User: The target is arsenate reductase from Salibacter.

Target sequence: MDRKTDNMSNSTTKQISLYLDPESNKGKQTLAYAQSEGLNIKAIDFTKTTLTPTQINRVLEGSGYEMRDLIDLSKLSEVKFPLEEASPQDWVKFLKANPCSLRFPIAFKDDKVVIVKTPMHLVDL

Starting minibinder: SEERRRRRRNFIESFHELVEEELRRRGRPVEEARRLYARMEELARRDPGDPEIERLARRQVELVKAA

In silico complex, binder last:
């Protein structure tokens, strides 16, 4: 079983989970950039696999971004407003029900989260 | 509980701020969104679980989508 040893540390320690819409221009550009830079990327179509409540909370808390940089309510194609009263946070419930209101792409690496405003933001992970 | 009321009020305020900013970004009036927000806040002081609060938030989203 032959593995490329010169890429071992990159594959085992630094995989980026990249949530994007693969049919969008920004999604395609981001994926193309990541591939051209040799980044260890797991691309996830957010229209088919939504963020978990834990991941949503990390986006809300861990980025230093303002809410307007994270969320775009005008992107909703339909309105889903959860009626449940219990924790967790109301924003977490809302974004789980309305994932397209988050500004994608979103990249996760270890403890870090980045909103990928331009593909070069991936190197900040 | 008090923490639940605080979280609900924080959500309502943040939600409205996003609604208002998007309407302004599109050059649309903000007055109806502000009236909806004022009503949501009034209701939340009495009963943060009042289902009317969520209906009013839906109306705010419809204002954004219509813009």
């Amino acid at each position: 079983m032959d593995r490329k040893t010169d890429n071992m540390s990159n594959s085992t320690t630094k995989q980026i989970s990249l949530y994007l819409d693969p049919e969008s221009n920004k999604g395609k550009q981001t994926l193309a950039y990541a591939q051209s830079e040799g980044l260890n990327i797991k691309a996830i179509d957010f229209t088919k696999t939504t963020l978990t409540p834990t991941q949503i909370n990390r986006v809300l808390e861990g980025s230093g971004y303002e809410m307007r940089d994270l969320i775009d309510l005008s992107k909703l194609s339909e309105v889903k407003f959860p009626l449940e009263e219990a924790s967790p946070q109301d924003w977490v419930k809302f974004l789980k029900a309305n994932p397209c209101s988050l500004r994608f792409p979103i990249a996760f690496k270890d403890d870090k989260v980045v909103i990928v405003k331009t593909p070069m933001h991936l190197v900040d992970l | 509980s008090e923490e639940r009321r605080r979280r609900r009020r924080n959500f309502i305020e943040s939600f409205h701020e996003l609604v208002e900013e998007e309407l302004r970004r599109r050059g649309r009036p903000v007055e109806e969104a502000r009236r909806l927000y004022a009503r949501m806040e009034e209701l939340a002081r009495r009963d943060p679980g009042d289902p009317e609060i969520e209906r009013l938030a839906r109306r705010q989203v419809e204002l954004v989508k219509a813009a």

Reply: Every structure and binding outcome here is computed, and none has been measured.

User: The first round gives the binder tyrosine in place of Phe11, aspartate in place of Glu21 and tyrosine in place of Glu22. What happens?

Reply: On the target, Phe11 packs against Phe81, Asp90, Trp91 and Phe94, Glu21 forms a salt bridge with Arg68, and Glu22 lies near the like-charged Asp72. Predicted affinity decreases sharply, and no reliable complex emerges. A hydroxyl may suit that aromatic patch poorly, though any of these mutations could be responsible.

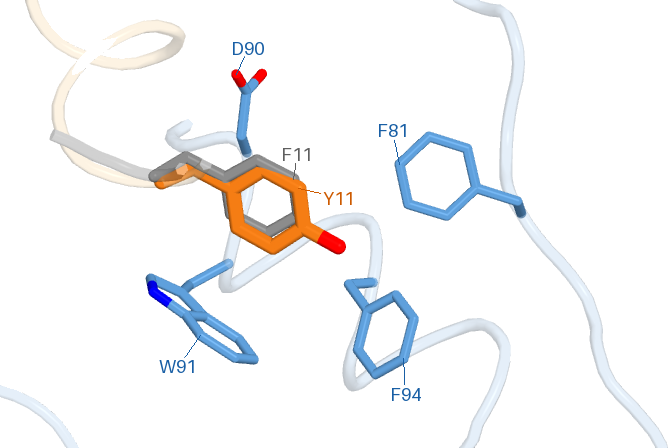
Tyrosine in place of Phe11, overlaid on the baseline pose by Phe81, Trp91 and Phe94, with old side chain gray, new orange and target blue. Dashes in these pictures mark polar contacts in a single prediction; the discussion ignores those that don't recur across predictions.

User: What about glutamate in place of Ser14?

Reply: Ser14 rests against the target's Trp91. Computed binding is essentially unchanged, so the baseline stays. Glutamate keeps that contact and adds a hydrogen bond, perhaps offset by the cost of shielding its charge from water.

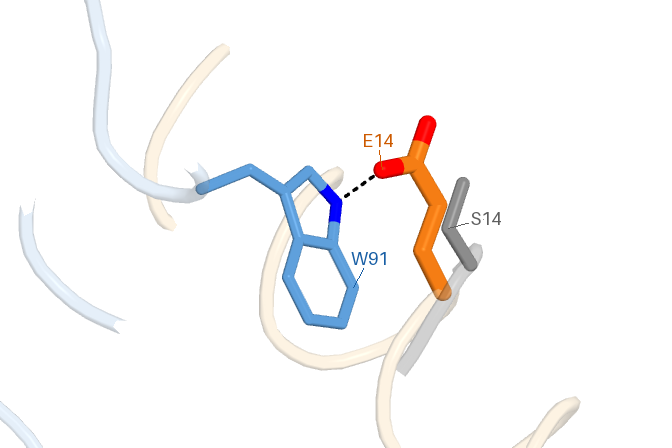
Glutamate in place of Ser14, beside target Trp91.

User: And methionine in place of both Arg4 and Leu18, with leucine in place of Arg7?

Reply: Arg4 has no lasting contact, Arg7 touches the target's Gln89, and Leu18 nestles against its Met67, Arg68, Ile71 and Trp91. The variant is far inferior by the score, with no dependable pose. Flexible methionine might fill Leu18's site less well, but that mutation is not isolated.

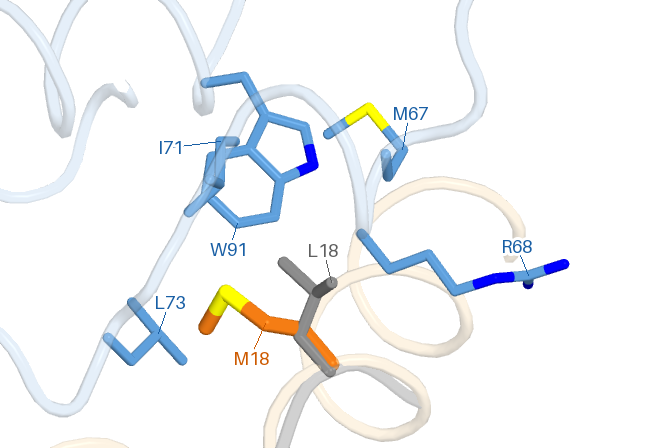
Methionine in place of Leu18, overlaid near target Met67, Ile71 and Trp91.

User: How does glutamine in place of Glu54 fare?

Reply: Glu54, on the binder's third helix, lies against target Phe81 and Leu83. Computed binding goes down steeply and the pose becomes uncertain. The contacts do not explain why.

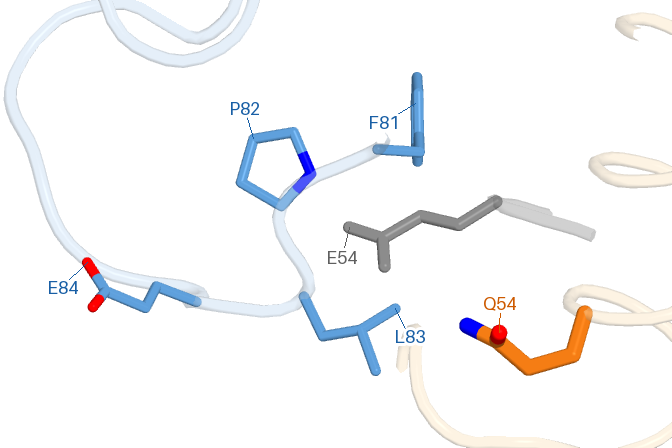
Glutamine in place of Glu54, overlaid near target Phe81 and Leu83.

User: Next come tyrosine in place of Arg8, leucine in place of Val64 and arginine in place of Lys65.

Reply: Arg8 pairs with the target's Asp90, Val64 touches Ser74, and Lys65 touches Leu76. Predicted affinity increases, making this the baseline. Tyr8 gives up the salt bridge and packs against Pro88 and Gln89, Leu64 reaches Leu73 as well, and Arg65 hydrogen-bonds to the backbone of Leu76. The binder's Leu18 also gains Leu73. Fuller nonpolar packing may help, though the credit cannot be divided.

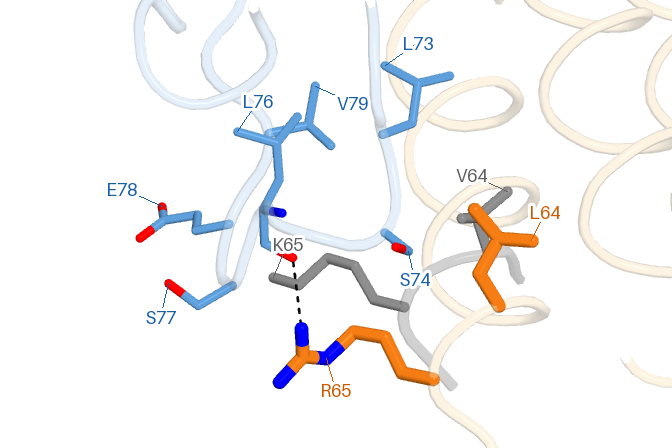
Arginine in place of Lys65 and leucine in place of Val64, near target Leu73, Ser74 and Leu76.

User: What of methionine in place of Phe11, valine in place of Leu18 and tyrosine in place of Glu54?

Reply: Phe11 and Leu18 flank the target's Trp91, while Glu54 touches Phe81. There is a large decrease in predicted affinity, with no convincing arrangement. Losing a ring and shortening a leucine could leave gaps around Trp91.

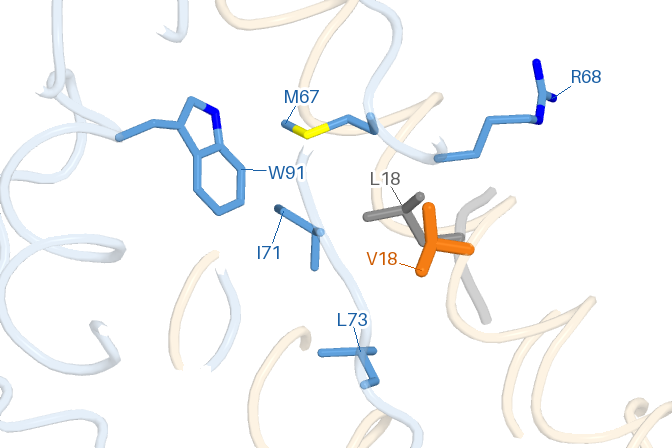
Valine in place of Leu18, near target Met67, Leu73 and Trp91.

User: Suppose we put valine in place of Arg7, methionine in place of Tyr8 and phenylalanine in place of Pro48?

Reply: Arg7 grazes the target's Gln89 and Asp90, Tyr8 covers Pro88 and Gln89, and Pro48, in a binder loop, has no regular partner. By the score this is much inferior, and its placement is unreliable. Either the lost tyrosine ring or a loosened loop might matter.

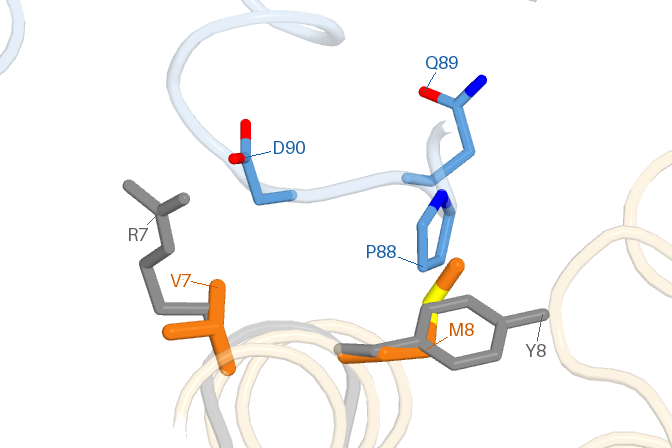
Methionine in place of Tyr8 and valine in place of Arg7, overlaid near target Pro88, Gln89 and Asp90.

User: What does glutamine in place of Glu54 do on the present baseline?

Reply: Here Glu54 touches only the target's Phe81. Computed binding goes up, and the mutation is kept. Gln54 packs against Phe81 and Leu83 and hydrogen-bonds to the Phe81 backbone. An amide can donate a hydrogen bond where a carboxylate cannot, which may help. Since the same mutation fares badly earlier, its value apparently depends on the rest of the binder.

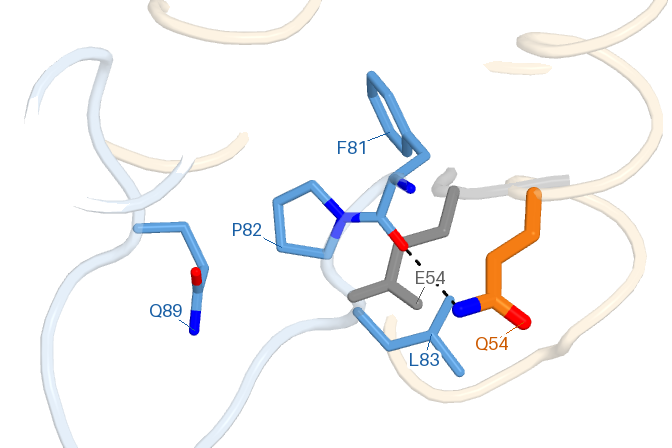
Glutamine in place of Glu54, near target Phe81 and Leu83.

User: Now histidine in place of Arg7, alanine in place of Ser14 and tryptophan in place of Phe15?

Reply: Arg7 brushes the target's Pro88, Gln89 and Asp90, Ser14 hydrogen-bonds to Trp91, and Phe15 sits among Leu73, Phe81, Trp91 and Phe94. Predicted affinity decreases greatly. The binder docks differently, with His7 on Pro88, Ala14 on Pro88 and Gln89, and Trp15 against target Pro53, Ile56, Val92 and Leu95. Extra bulk and a lost hydrogen bond may disfavor the earlier pose.

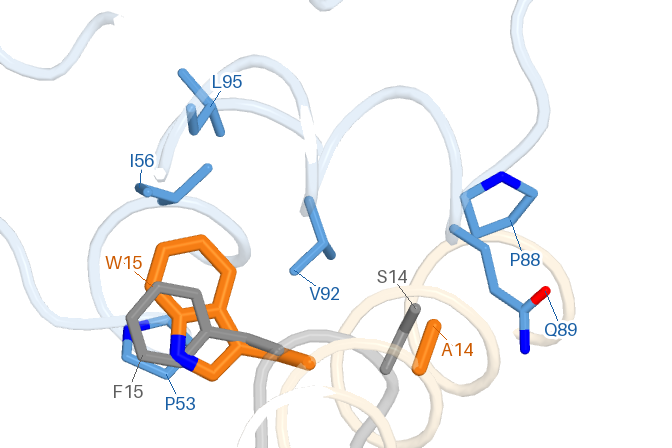
Tryptophan in place of Phe15 and alanine in place of Ser14, with the old binder overlaid on the new pose near target Pro53, Pro88 and Val92.

User: How about alanine in place of Arg7, isoleucine in place of Arg9 and methionine in place of Ile53?

Reply: Arg7 only skims the target, Arg9 has no stable contact, and Ile53 meets target Phe81. This combination is superior by the score and becomes the baseline. Met53 reaches both Phe81 and Leu83, while Ala7 just grazes Asp90 and Ile9 stays clear. Elsewhere, the binder's Arg4 gains a salt bridge to Asp90 and a hydrogen bond to the Ser87 backbone, and Arg5 gains a backbone hydrogen bond with Glu84. Tyr8 leaves Gln89, and Gln54 stops packing on Phe81. The gain may reflect a better grip on this acidic target loop, without singling out any mutation.

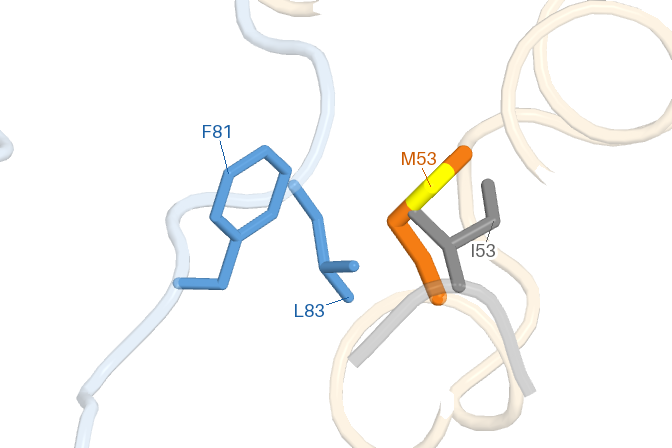
Methionine in place of Ile53, beside target Phe81 and Leu83.

User: And leucine in place of both Arg4 and Phe15, with tyrosine in place of Glu21?

Reply: Arg4 now lies along target Glu84 to Ser87 and pairs with Asp90. Phe15 occupies the aromatic patch, and Glu21 hardly reaches Arg68. Computed binding goes far down, leaving no trustworthy pose. Leucine offers neither arginine's charge nor phenylalanine's ring, and either loss could count.

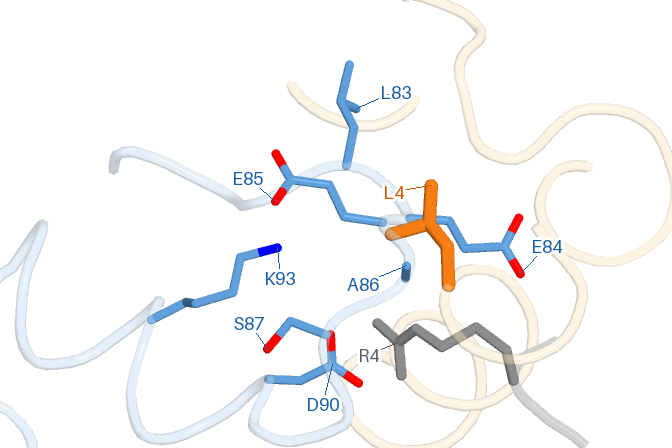
Leucine in place of Arg4, overlaid near target Glu84, Ser87 and Asp90.

User: What follows from glutamine in place of Ala7, isoleucine in place of Phe11 and alanine in place of Leu64?

Reply: Ala7 grazes the target's Asp90, Phe11 contacts Phe81, Pro82, Asp90, Trp91 and Phe94, and Leu64 covers Leu73 and Ser74. The result is markedly inferior by the score, without a settled pose. Reduced nonpolar packing is a plausible cause.

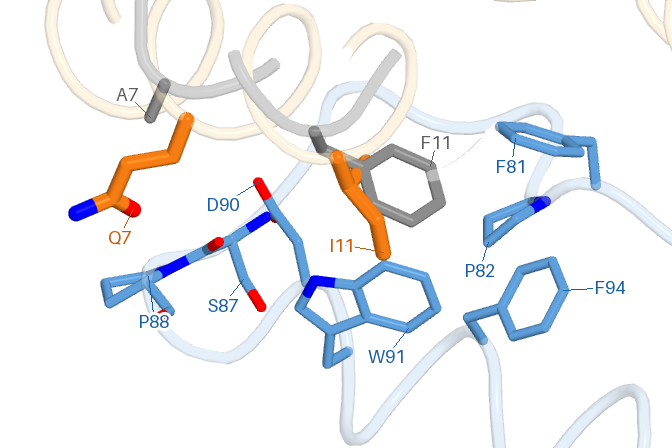
Isoleucine in place of Phe11 and glutamine in place of Ala7, near target Phe81, Asp90 and Trp91.

User: Consider glutamate in place of Arg4, arginine in place of Tyr8 and proline in place of Ser14.

Reply: Arg4 holds the target's acidic loop, Tyr8 lines Pro82 to Glu84 and hydrogen-bonds to the Pro82 backbone, and Ser14 bonds to Trp91. Predicted affinity decreases heavily, with no clear docking. Charge reversal could repel the loop, and proline could kink the binder's first helix.

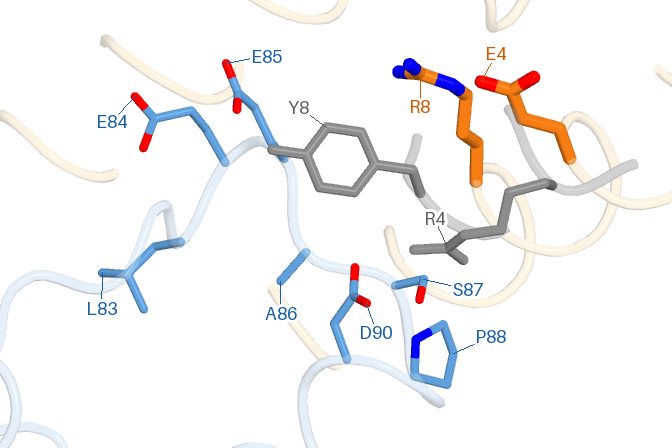
Glutamate in place of Arg4 and arginine in place of Tyr8, near target Leu83, Glu84 and Asp90.

User: What about glutamate in place of Arg4 with phenylalanine in place of Met40 and leucine in place of Gln54?

Reply: Arg4 pairs with target Asp90, Met40 touches Phe81, and Gln54 hydrogen-bonds to the backbones of Val79 and Phe81. Down goes computed binding, by a wide margin, and the pose is unresolved. Besides the reversed charge, leucine's inability to form side-chain hydrogen bonds may contribute.

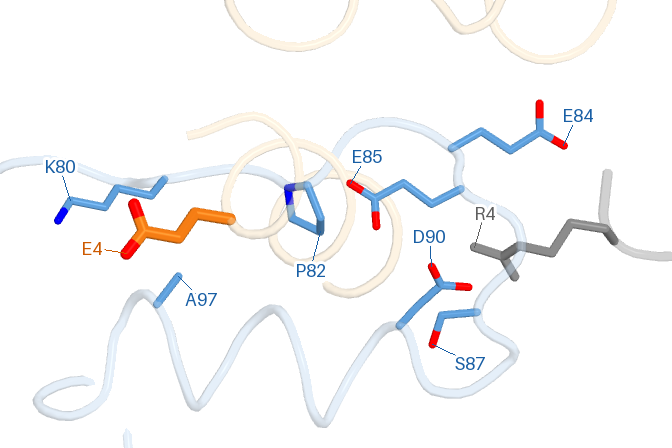
Glutamate in place of Arg4, overlaid near target Glu84, Glu85 and Asp90.

User: And isoleucine in place of Ser14, leucine in place of Phe15 and phenylalanine in place of Glu21?

Reply: Ser14 and Phe15 both meet the target's Trp91, while Glu21 skims Arg68. The score rates this far inferior, and no firm pose appears. Removing both a hydroxyl and a ring beside Trp91 may be costly.

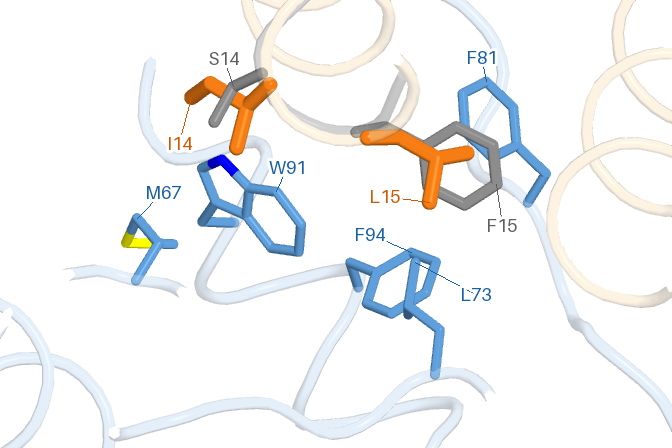
Isoleucine in place of Ser14 and leucine in place of Phe15, overlaid near target Leu73, Trp91 and Phe94.

User: How does tryptophan in place of Phe15 do alone?

Reply: Phe15 packs against target Leu73, Phe81, Trp91 and Phe94. Predicted affinity decreases substantially. Trp15 keeps those partners, and the binder's Arg65 gains a hydrogen bond to the Ser74 backbone, but Arg4 loses Ser87 and its Asp90 salt bridge. The larger ring may nudge the helix out of position.

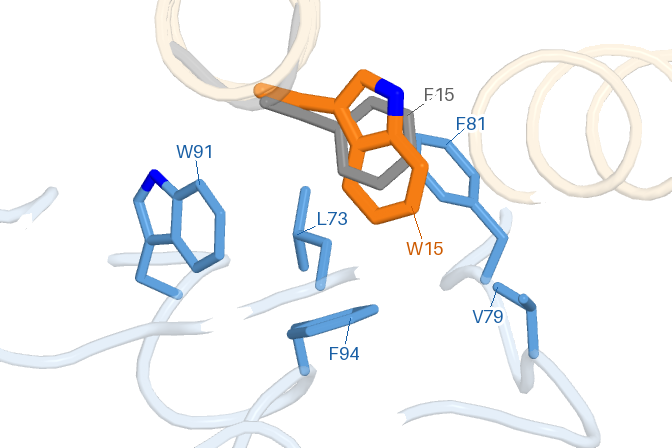
Tryptophan in place of Phe15, among target Leu73, Phe81, Trp91 and Phe94.

User: And glutamate in place of Arg4 alone?

Reply: Arg4 hydrogen-bonds to the target backbone at Glu85 and Ser87 and pairs with Asp90, despite nearby Lys93. Computed binding goes down drastically, with no credible complex. Glutamate likely forfeits those bonds and repels Glu84, Glu85 and Asp90. This mutation alone could account for both earlier losses that include it.

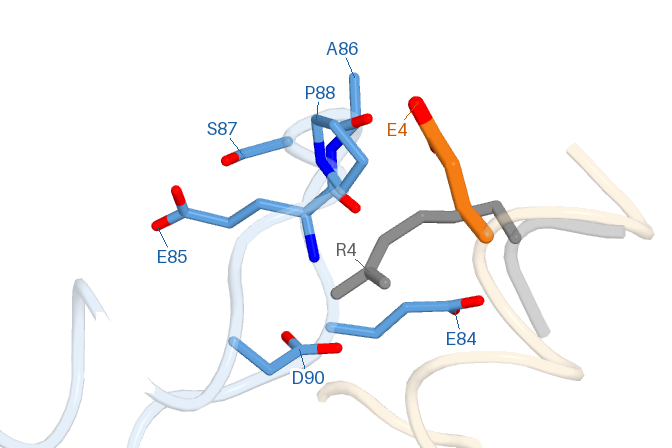
Glutamate in place of Arg4, overlaid near target Glu84, Glu85, Ser87 and Asp90.

User: Which design is best overall, and what does this target want?

Reply: The best comes from the tenth round and carries Ala7, Tyr8, Ile9, Met53, Gln54, Leu64 and Arg65. It is far superior to the start by the score, and its interface is predicted with confidence.

Final sequence: SEERRRAYINFIESFHELVEEELRRRGRPVEEARRLYARMEELARRDPGDPEMQRLARRQVELLRAA

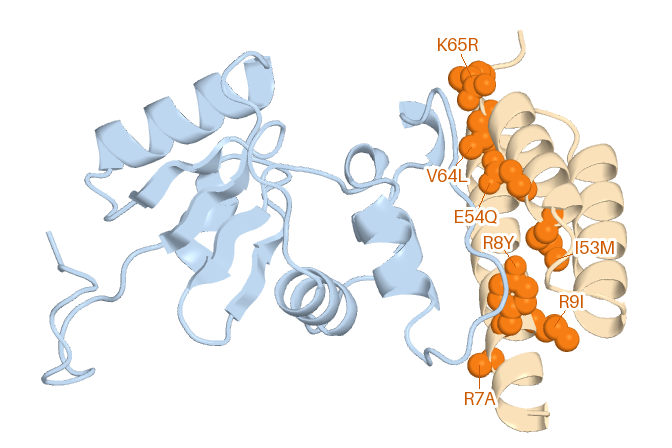
The final complex, with target pale blue, binder pale orange and side chains that differ from the start as orange spheres.

The predictions favor a nonpolar core, with binder Phe11 and Phe15 against the target's Phe81, Trp91 and Phe94, and Leu18 beside Met67, Ile71 and Leu73. Around it, they favor Met53 on Phe81 and Leu83, Leu64 on Leu73, and Tyr8 along Pro82 to Glu84, though these arrive with other mutations.

At the edges, they favor hydrogen-bond donors: binder Arg4 at the acidic loop and Asp90, Ser14 at Trp91, and Gln54 and Arg65 at exposed target backbone. Glutamate is tolerated at position 14 in the starting design, and Gln54 helps only in the later background.

The clearest things to avoid are a negative charge at binder position 4 and tryptophan at 15. Smaller or nonaromatic replacements in the core also look unfavorable, although that evidence comes only from combined mutations.